# Binding a strand and a helical face on plasmid stabilization protein

The site on plasmid stabilization protein posed a mixed chemical problem. An exposed strand offered backbone hydrogen bonds, which demand precise alignment, while the neighboring helices interspersed nonpolar side chains with charged and amide groups. A binder had to cover the greasy surfaces without leaving the polar groups buried and unpaired. Nothing was assayed; all structures and effects on binding were predicted by a model.

Target sequence: MTDTLVYVHQHAADQLRSLARPDAIVDFINQLQSRPGTVGDHRQPDPRGRMVEVKILGRHAVIFFSDPFAGMIKILDICHIETP

Starting minibinder, 89 residues: MSEVERLIERAKRVFVEKGYIAPEDAEKFGPPGNHLVLRLSSKVPSELQSRIRLAFFFLMGEPKSEEQRRRQEEAKRFIERLLEELERQ

This is the structural model for those sequences.
């Protein structure tokens, strides 16, 4: 069984390195690699209309999607969530 | 080639030799950037896999703060120690 390639876009990588505690997000990224069918908490369209997965981890959202043509999962963004 | 780049390349060689990563995956990783997540062999314990991935994440990025620089130095020391242990096997 071969794990799926996971690609982290530069902006997401930059955000991850700025976090005080990146461990949970890194663990989720590892889960995506071993369990590529993993889904987020919900889906939303990106600016191009493509549906992307959103996983909420603490005060951050990981934005990702599976690209079966490229044979990989792409982490597009990691963003901070303001709580009301 | 910077010190960090030399460490990454050494790590890839040792990881291929010890079966931690496939040779074709080693060709896909390297400076600049940390765009691909290492595919580590299942023989590597899950906790060690996580520590290696986190370390590489900090090694492959340019630190933009004192905290990020500290984390990169910690990652460097962790990988150096791991490679020394693997090379003794």
């Amino acid at each position: 069984m071969t794990d799926t390639l996971v690609y982290v876009h530069q902006h997401a990588a930059d955000q991850l390195r700025s976090l005080a505690r990146p461990d949970a997000i890194v663990d989720f990224i590892n889960q995506l690699q071993s369990r590529p069918g993993t889904v987020g908490d919900h889906r939303q369209p990106d600016p191009r209309g493509r549906m992307v997965e959103v996983k909420i981890l603490g005060r951050h959202a990981v934005i990702f999607f599976s690209d079966p043509f490229a044979g990989m999962i792409k982490i597009l963004d990691i963003c901070h969530i303001e709580t009301p | 080639m910077s010190e960090v780049e030399r460490l990454i390349e050494r790590a890839k060689r040792v990881f291929v030799e010890k079966g931690y990563i496939a040779p074709e995956d080693a060709e896909k990783f390297g400076p600049p950037g940390n765009h691909l997540v290492l595919r580590l062999s299942s023989k590597v314990p899950s906790e060690l896999q996580s520590r290696i991935r986190l370390a590489f994440f900090f090694l492959m990025g340019e630190p933009k703060s004192e905290e990020q620089r500290r984390r990169q130095e910690e990652a460097k020391r962790f990988i150096e120690r791991l490679l020394e242990e693997l090379e003794r096997q």

At the start, binder residues 35 to 39 ran along the target's Asp3 to Val8. The binder's third helix lay against the target's helices, and its fourth reached the target's Arg17, Leu19 and Ala20. Each mutant was compared with the parent sequence, meaning the best design at that point.

## 1. R71Y

Arg71, in the binder's fourth helix, hydrogen-bonded to the backbone of target Leu19 and Ala20 and rested on Ala20. R71Y was notable for greatly impairing predicted binding. Tyrosine only grazed Ala20, and the hydrogen bonds disappeared. This target loop probably suited a flexible, positively charged donor better than a rigid ring.

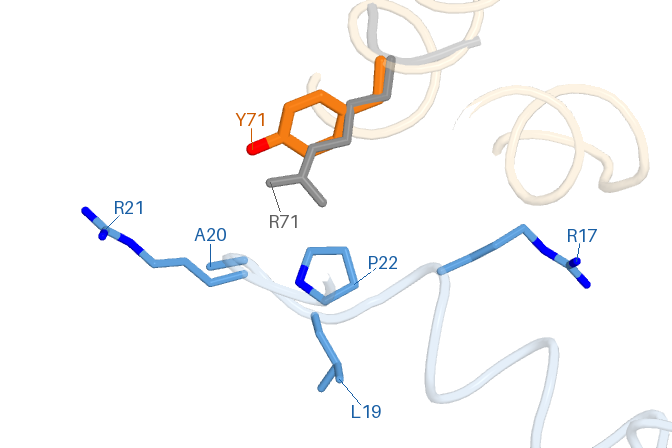
R71Y, with the old side chain gray, the new one orange and target residues, including Leu19 and Ala20, blue. Throughout, dashed lines are the polar contacts of just the one model drawn; the discussion ignores those that don't recur across predictions.

## 2. L38D

Leu38, in the binder's strand, made a backbone hydrogen bond to target Gln33. All told, the L38D mutant was predicted to bind far more weakly. It could not be placed reliably on the target. Aspartate is a poor strand former and costly to bury, and either property may have unsettled this segment.

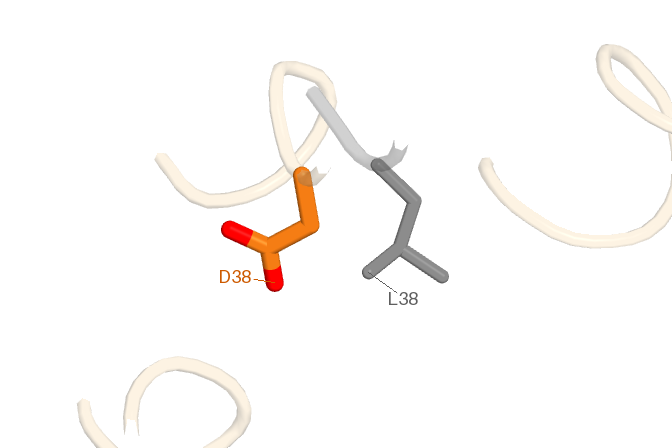
Close-up of the binder mutation L38D.

## 3. R39K and R71E

Binder loop residue Arg39 bonded to the backbone of target Asp3 and touched Asp3, Leu5 and Gln33, while binder Arg71 held the target's Leu19 and Ala20. In simulations, the double mutant was predicted to bind far less favorably than the parent sequence. No dependable arrangement emerged. Glutamate cannot donate hydrogen bonds to backbone carbonyls, making R71E a plausible cause, although this mutant did not separate the two mutations.

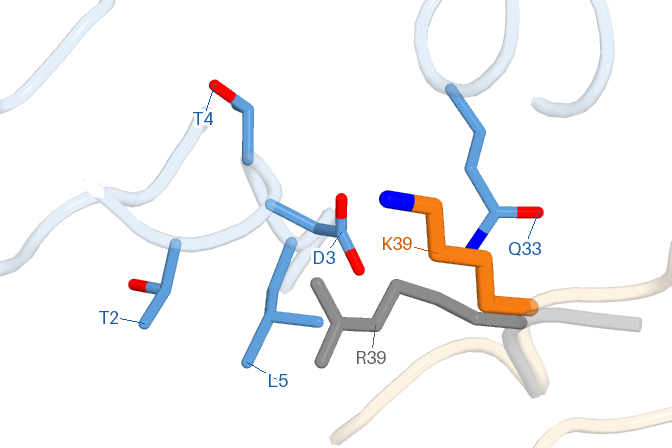
R39K beside target Asp3, Leu5 and Gln33.

## 4. V37T and G61Y

Val37, in the binder's strand, paired backbones with target Val6, packed against it and also bonded to target Gln33. Binder loop residue Gly61 skimmed target Arg17. With both mutations made, the binder was expected to bind much worse. Its position on the target became uncertain. A hydroxyl in a nonpolar contact or a bulky ring in place of a flexible glycine could each have been responsible.

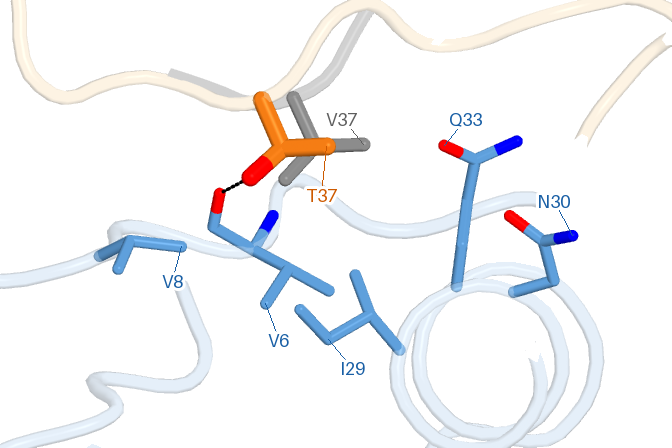
V37T among target Val6, Val8, Ile29 and Gln33.

## 5. F57L

Phe57, in the binder's third helix, lay against target Ala13, Leu16 and Arg17, with a backbone hydrogen bond to Arg17. F57L was flagged for a predicted affinity gain and entered the parent sequence. Leucine kept the Leu16 and Arg17 interactions but gave up Ala13. The contacts alone did not explain the gain; perhaps the smaller side chain fitted more comfortably.

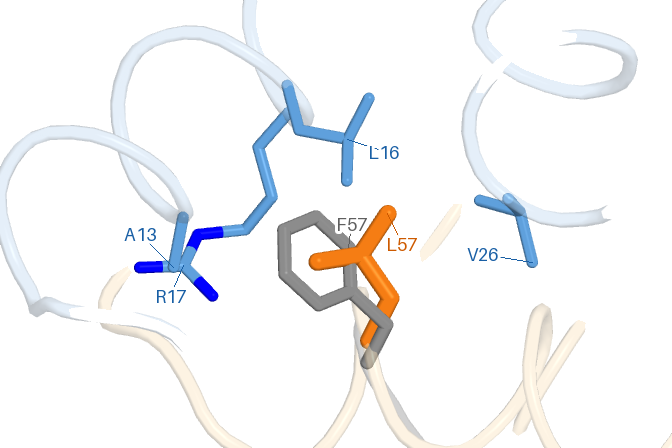
F57L near target Ala13, Leu16 and Arg17.

## 6. V37A and L57F

Binder Val37 paired with and packed against target Val6, and binder Leu57 covered target Leu16 and Arg17. This combination merited attention because it sharply impaired modelled binding. It yielded no trustworthy complex. Restoring phenylalanine reversed a favorable mutation, and alanine probably weakened the strand's packing, but their shares of the loss were unresolved.

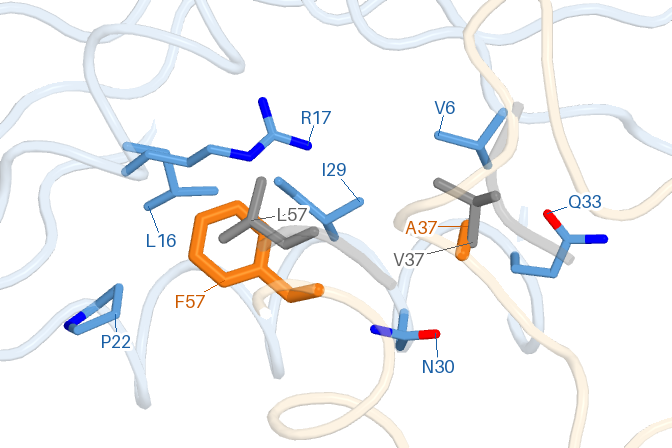
L57F and V37A with target Val6, Leu16, Arg17 and Ile29.

## 7. R39K

Binder Arg39 bonded to the backbone of target Asp3 and touched Asp3, Leu5 and Gln33. Overall, R39K alone was predicted to bind about as well as the parent sequence, and it was not kept. Lysine retained only the Gln33 contact. The other interactions therefore seemed dispensable, which pointed toward R71E as the main liability in mutant 3.

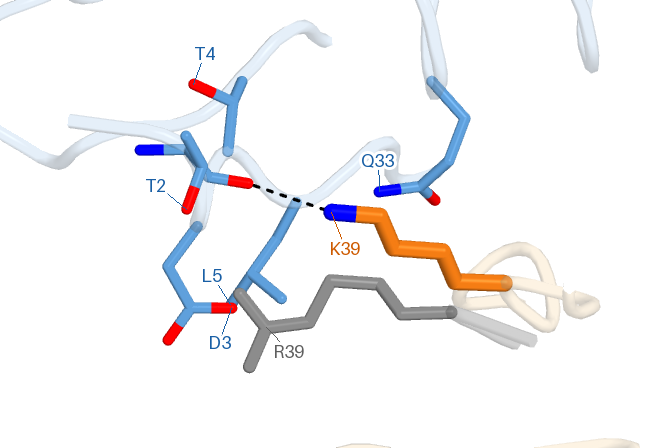
R39K with target Thr2 through Leu5 and Gln33.

## 8. H35W

His35, in the loop before the binder's strand, paired backbones with target Val8 and touched Val8, Gln10 and Ala13. In the simulated complex, H35W was predicted to bind about as favorably as the parent sequence, which stayed unchanged. Tryptophan preserved both Val8 interactions and lost the others. A bond between backbones can plausibly survive quite different side chains.

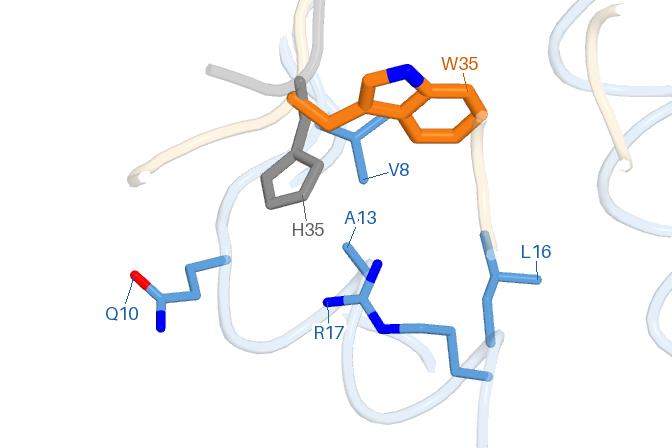
H35W near target Val8, Gln10 and Ala13.

## 9. F58Q

Phe58, in the binder's third helix, sat against target Arg17 and Pro22. With F58Q in place, the binder was expected to bind far worse. Glutamine scarcely reached Arg17 and left Pro22. Binder Gln68 also lost its packing on Arg17, although binder Val37 picked up target Ile29. A polar amide was probably a poor match for a proline ring and the hydrocarbon stem of an arginine.

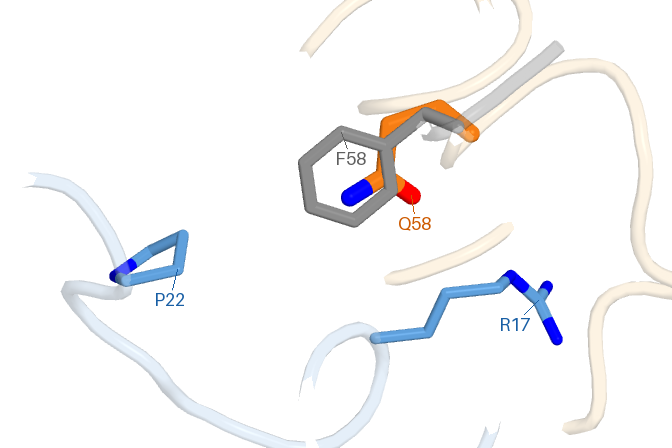
F58Q beside target Arg17 and Pro22.

## 10. G61Q

Gly61, in the loop after the binder's third helix, made only glancing contact with target Arg17. G61Q drew a flag for a predicted affinity loss. Glutamine packed against Arg17, and new contacts appeared with target Pro22, Asn30 and Gln33 elsewhere. These additions did not account for the loss; the loop may have needed glycine's backbone freedom.

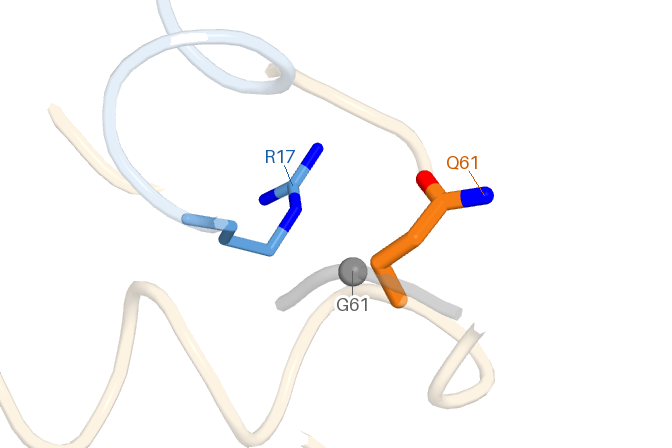
G61Q beside target Arg17.

## 11. Q68W

Gln68, in the binder's fourth helix, leaned on target Arg17 and hydrogen-bonded to its backbone. Q68W was of interest because it impaired computed binding. Tryptophan kept the packing but not the bond. Binder Leu54 replaced Phe58 against target Pro22, and binder Met60 gained a backbone bond to Arg17. Those adjustments apparently did not make up for the missing amide.

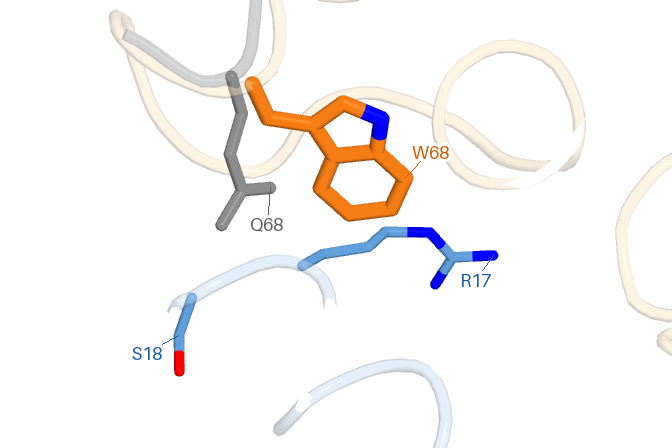
Q68W near target Arg17 and Ser18.

## 12. L36V and F58L

Binder strand residue Leu36 touched target Leu5 and Tyr7, while binder Phe58 touched target Arg17 and Pro22. Taken together, the mutations gave far weaker predicted binding. Valine retained only Leu5, and leucine only Arg17. Thinning the packing at two separate patches probably caused the loss, but neither mutation could be blamed individually.

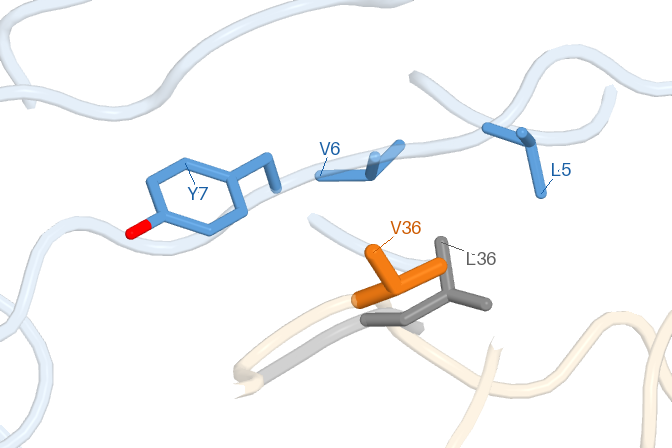
L36V alongside target Leu5, Val6 and Tyr7.

## 13. R53K

Arg53, in the binder's third helix, packed against and hydrogen-bonded to target Asn30. In simulations, R53K was predicted to bind more favorably than the parent sequence, and it was carried forward with F57L. Lysine bonded to both Asn30 and Gln33 of the target. Binder Val37, Ser50 and Leu54 gained contacts with target Ile29, Asn30 and Pro22, respectively, while binder Arg39 left Gln33. The slimmer side chain may have let the helix settle more snugly.

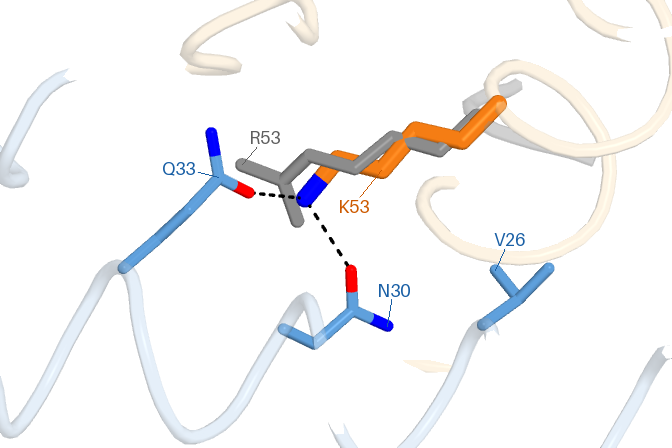
R53K among target Val26, Asn30 and Gln33.

## 14. H35Y and V37S

Binder His35 and Val37 paired backbones with target Val8 and Val6, respectively, and Val37 also packed against target Val6, Ile29 and Gln33. Once both were mutated, the binder was expected to bind worse. Both pairings vanished, leaving tyrosine against target Val8 and His9 and serine against target Tyr7. Losing the nonpolar, strand-favoring valine was a plausible cause, though it was not isolated.

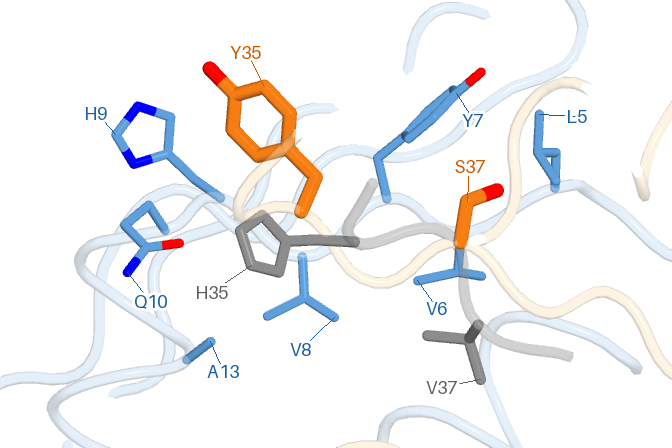
H35Y and V37S along target Leu5 through Gln10.

## 15. H35W and R71K

Binder His35 paired with target Val8 and touched Gln10, while binder Arg71 bonded to the backbone of target Leu19 and Ala20. The pair was flagged as probably neutral for predicted affinity and was not adopted. Lysine kept the loop hydrogen bonds, consistent with a preference for a cationic donor there. Tryptophan spread over target Tyr7, Val8, His9, Lys74 and Leu76. The strand pairing also slid: binder Asn34 and Leu36 paired with target Gln10 and Val8, while binder Val37 released Val6.

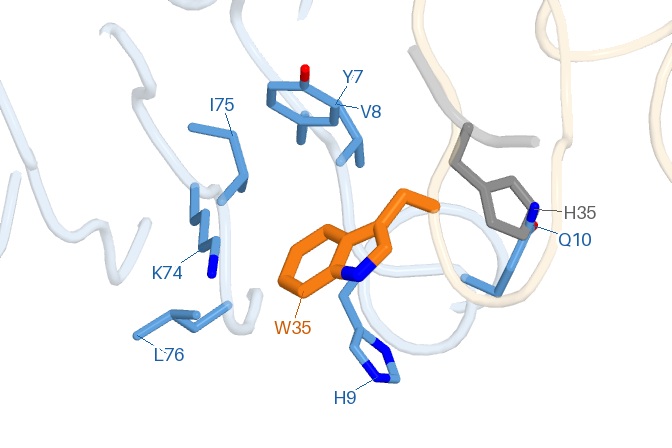
H35W with target Tyr7 through Gln10, Lys74 and Leu76.

## 16. H35W

In the parent sequence carrying Lys53, binder His35 paired with target Val8 and touched Val8 and Gln10. H35W alone was informative because it left predicted binding essentially unmoved, and histidine stayed. Tryptophan again reached target Lys74 and Leu76, with the same slide in pairing. The new contacts seemed merely to offset those surrendered, and the similarity to mutant 15 suggested that R71K had cost little.

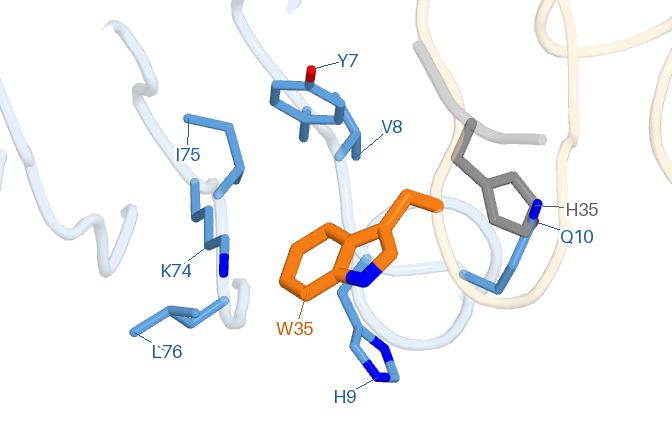
H35W near target Tyr7, Val8, His9, Lys74 and Leu76.

## 17. L38F and K53I

Binder Leu38 made a backbone hydrogen bond to target Gln33, and binder Lys53 bonded to target Asn30 and Gln33. On balance, the double mutant was predicted to bind more strongly, and it became the parent sequence. Phenylalanine paired backbones with target Val6 and packed against Val6, Ile29 and Gln33, taking over the role of binder Val37, which moved onto target Tyr7. Binder Leu36 replaced His35 as the partner of target Val8. Isoleucine gave up lysine's hydrogen bonds and packed against target Val26 and Asn30. Better nonpolar coverage was the likely benefit, with the credit belonging to the pair.

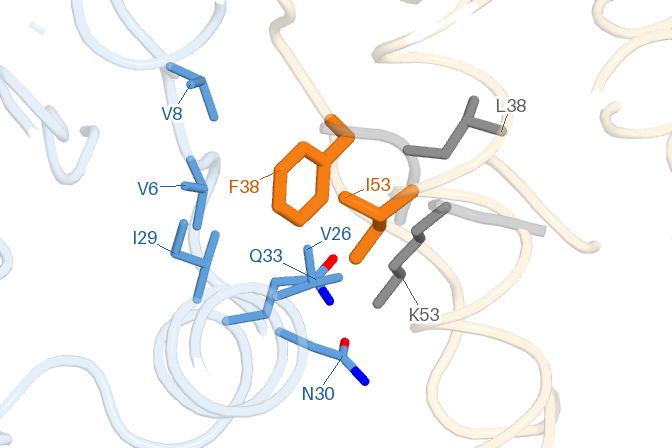
L38F and K53I with target Val6, Val26, Ile29, Asn30 and Gln33.

## 18. L40Q and F58Q

Binder loop residue Leu40 made a backbone hydrogen bond to target Gln33, and binder Phe58 rested on target Arg17. In the modelled complex, this mutant was predicted to bind far less favorably than the parent sequence. Gln40 reached target Asp3 and Ser34, Gln58 only brushed Arg17, and the binder shifted, breaking the pairing of its Leu36 with target Val8. The result echoed mutant 9, although L40Q may also have contributed.

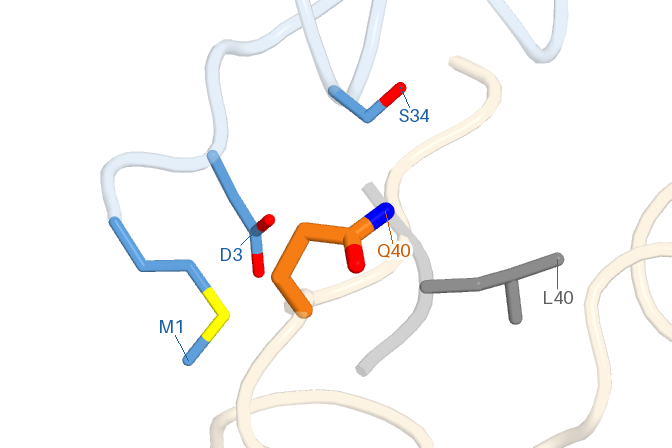
L40Q near target Met1, Asp3 and Ser34, with the old binder laid onto the new pose.

## 19. F58V

Binder Phe58 packed only against target Arg17 in this parent sequence. With F58V made, the binder was expected to bind about equally well, and phenylalanine was retained. Valine hardly met Arg17, binder Gln68 stopped packing there, and the salt bridge from binder Lys64 to target Asp14 disappeared. The contacts did not explain this tolerance. Given the glutamine results, nonpolar character may have mattered more than size in this background.

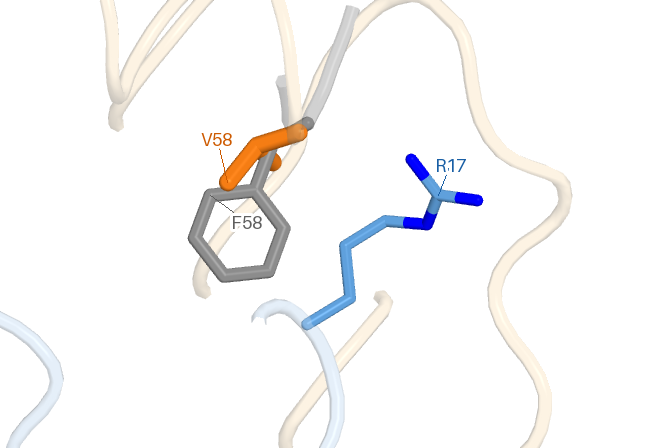
F58V beside target Arg17.

## The resulting design

The best design was mutant 17, which differed from the start by L38F, R53I and F57L. It was predicted to bind far better than the starting sequence, and its interface was modelled with confidence.

Final sequence: MSEVERLIERAKRVFVEKGYIAPEDAEKFGPPGNHLVFRLSSKVPSELQSRIILAFLFLMGEPKSEEQRRRQEEAKRFIERLLEELERQ

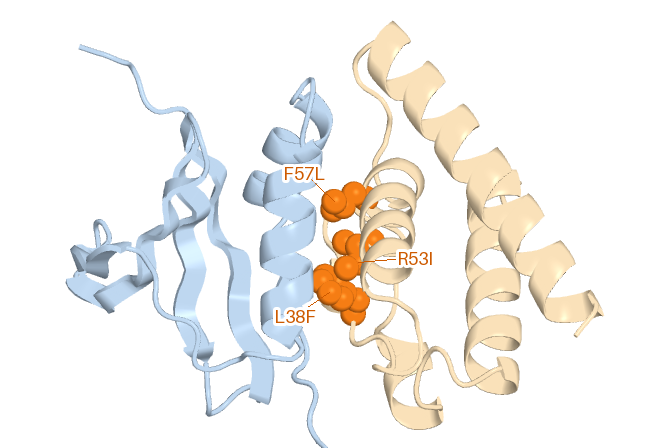
The whole final complex, with the target pale blue, the binder pale orange and the side chains that differ from the start as orange spheres.

## What this target wants from a binder

Along the target's strand, the predictions favored backbone pairing supported by nonpolar side chains. Binder Leu36 and Phe38 paired with target Val8 and Val6, with the phenylalanine also reaching target Ile29 and binder Val37 covering target Tyr7. Aspartate at binder position 38 fared badly, as did every mutant with a smaller or more polar residue at 37, though each of the latter carried a second mutation. Tryptophan at 35 and lysine at 39 were tolerated.

Against the target's helices, the predictions favored leucine at binder position 57 and a nonpolar residue at 58, where phenylalanine was the safest choice. At 53, lysine outperformed arginine, and isoleucine together with Phe38 did better still. Around the rim, they favored hydrogen-bond donors facing the target's backbone: glutamine at binder position 68 for Arg17, and arginine or lysine at 71 for Leu19 and Ala20. They argued against glutamine at 58, replacing Gly61, tryptophan at 68, and tyrosine or, probably, glutamate at 71.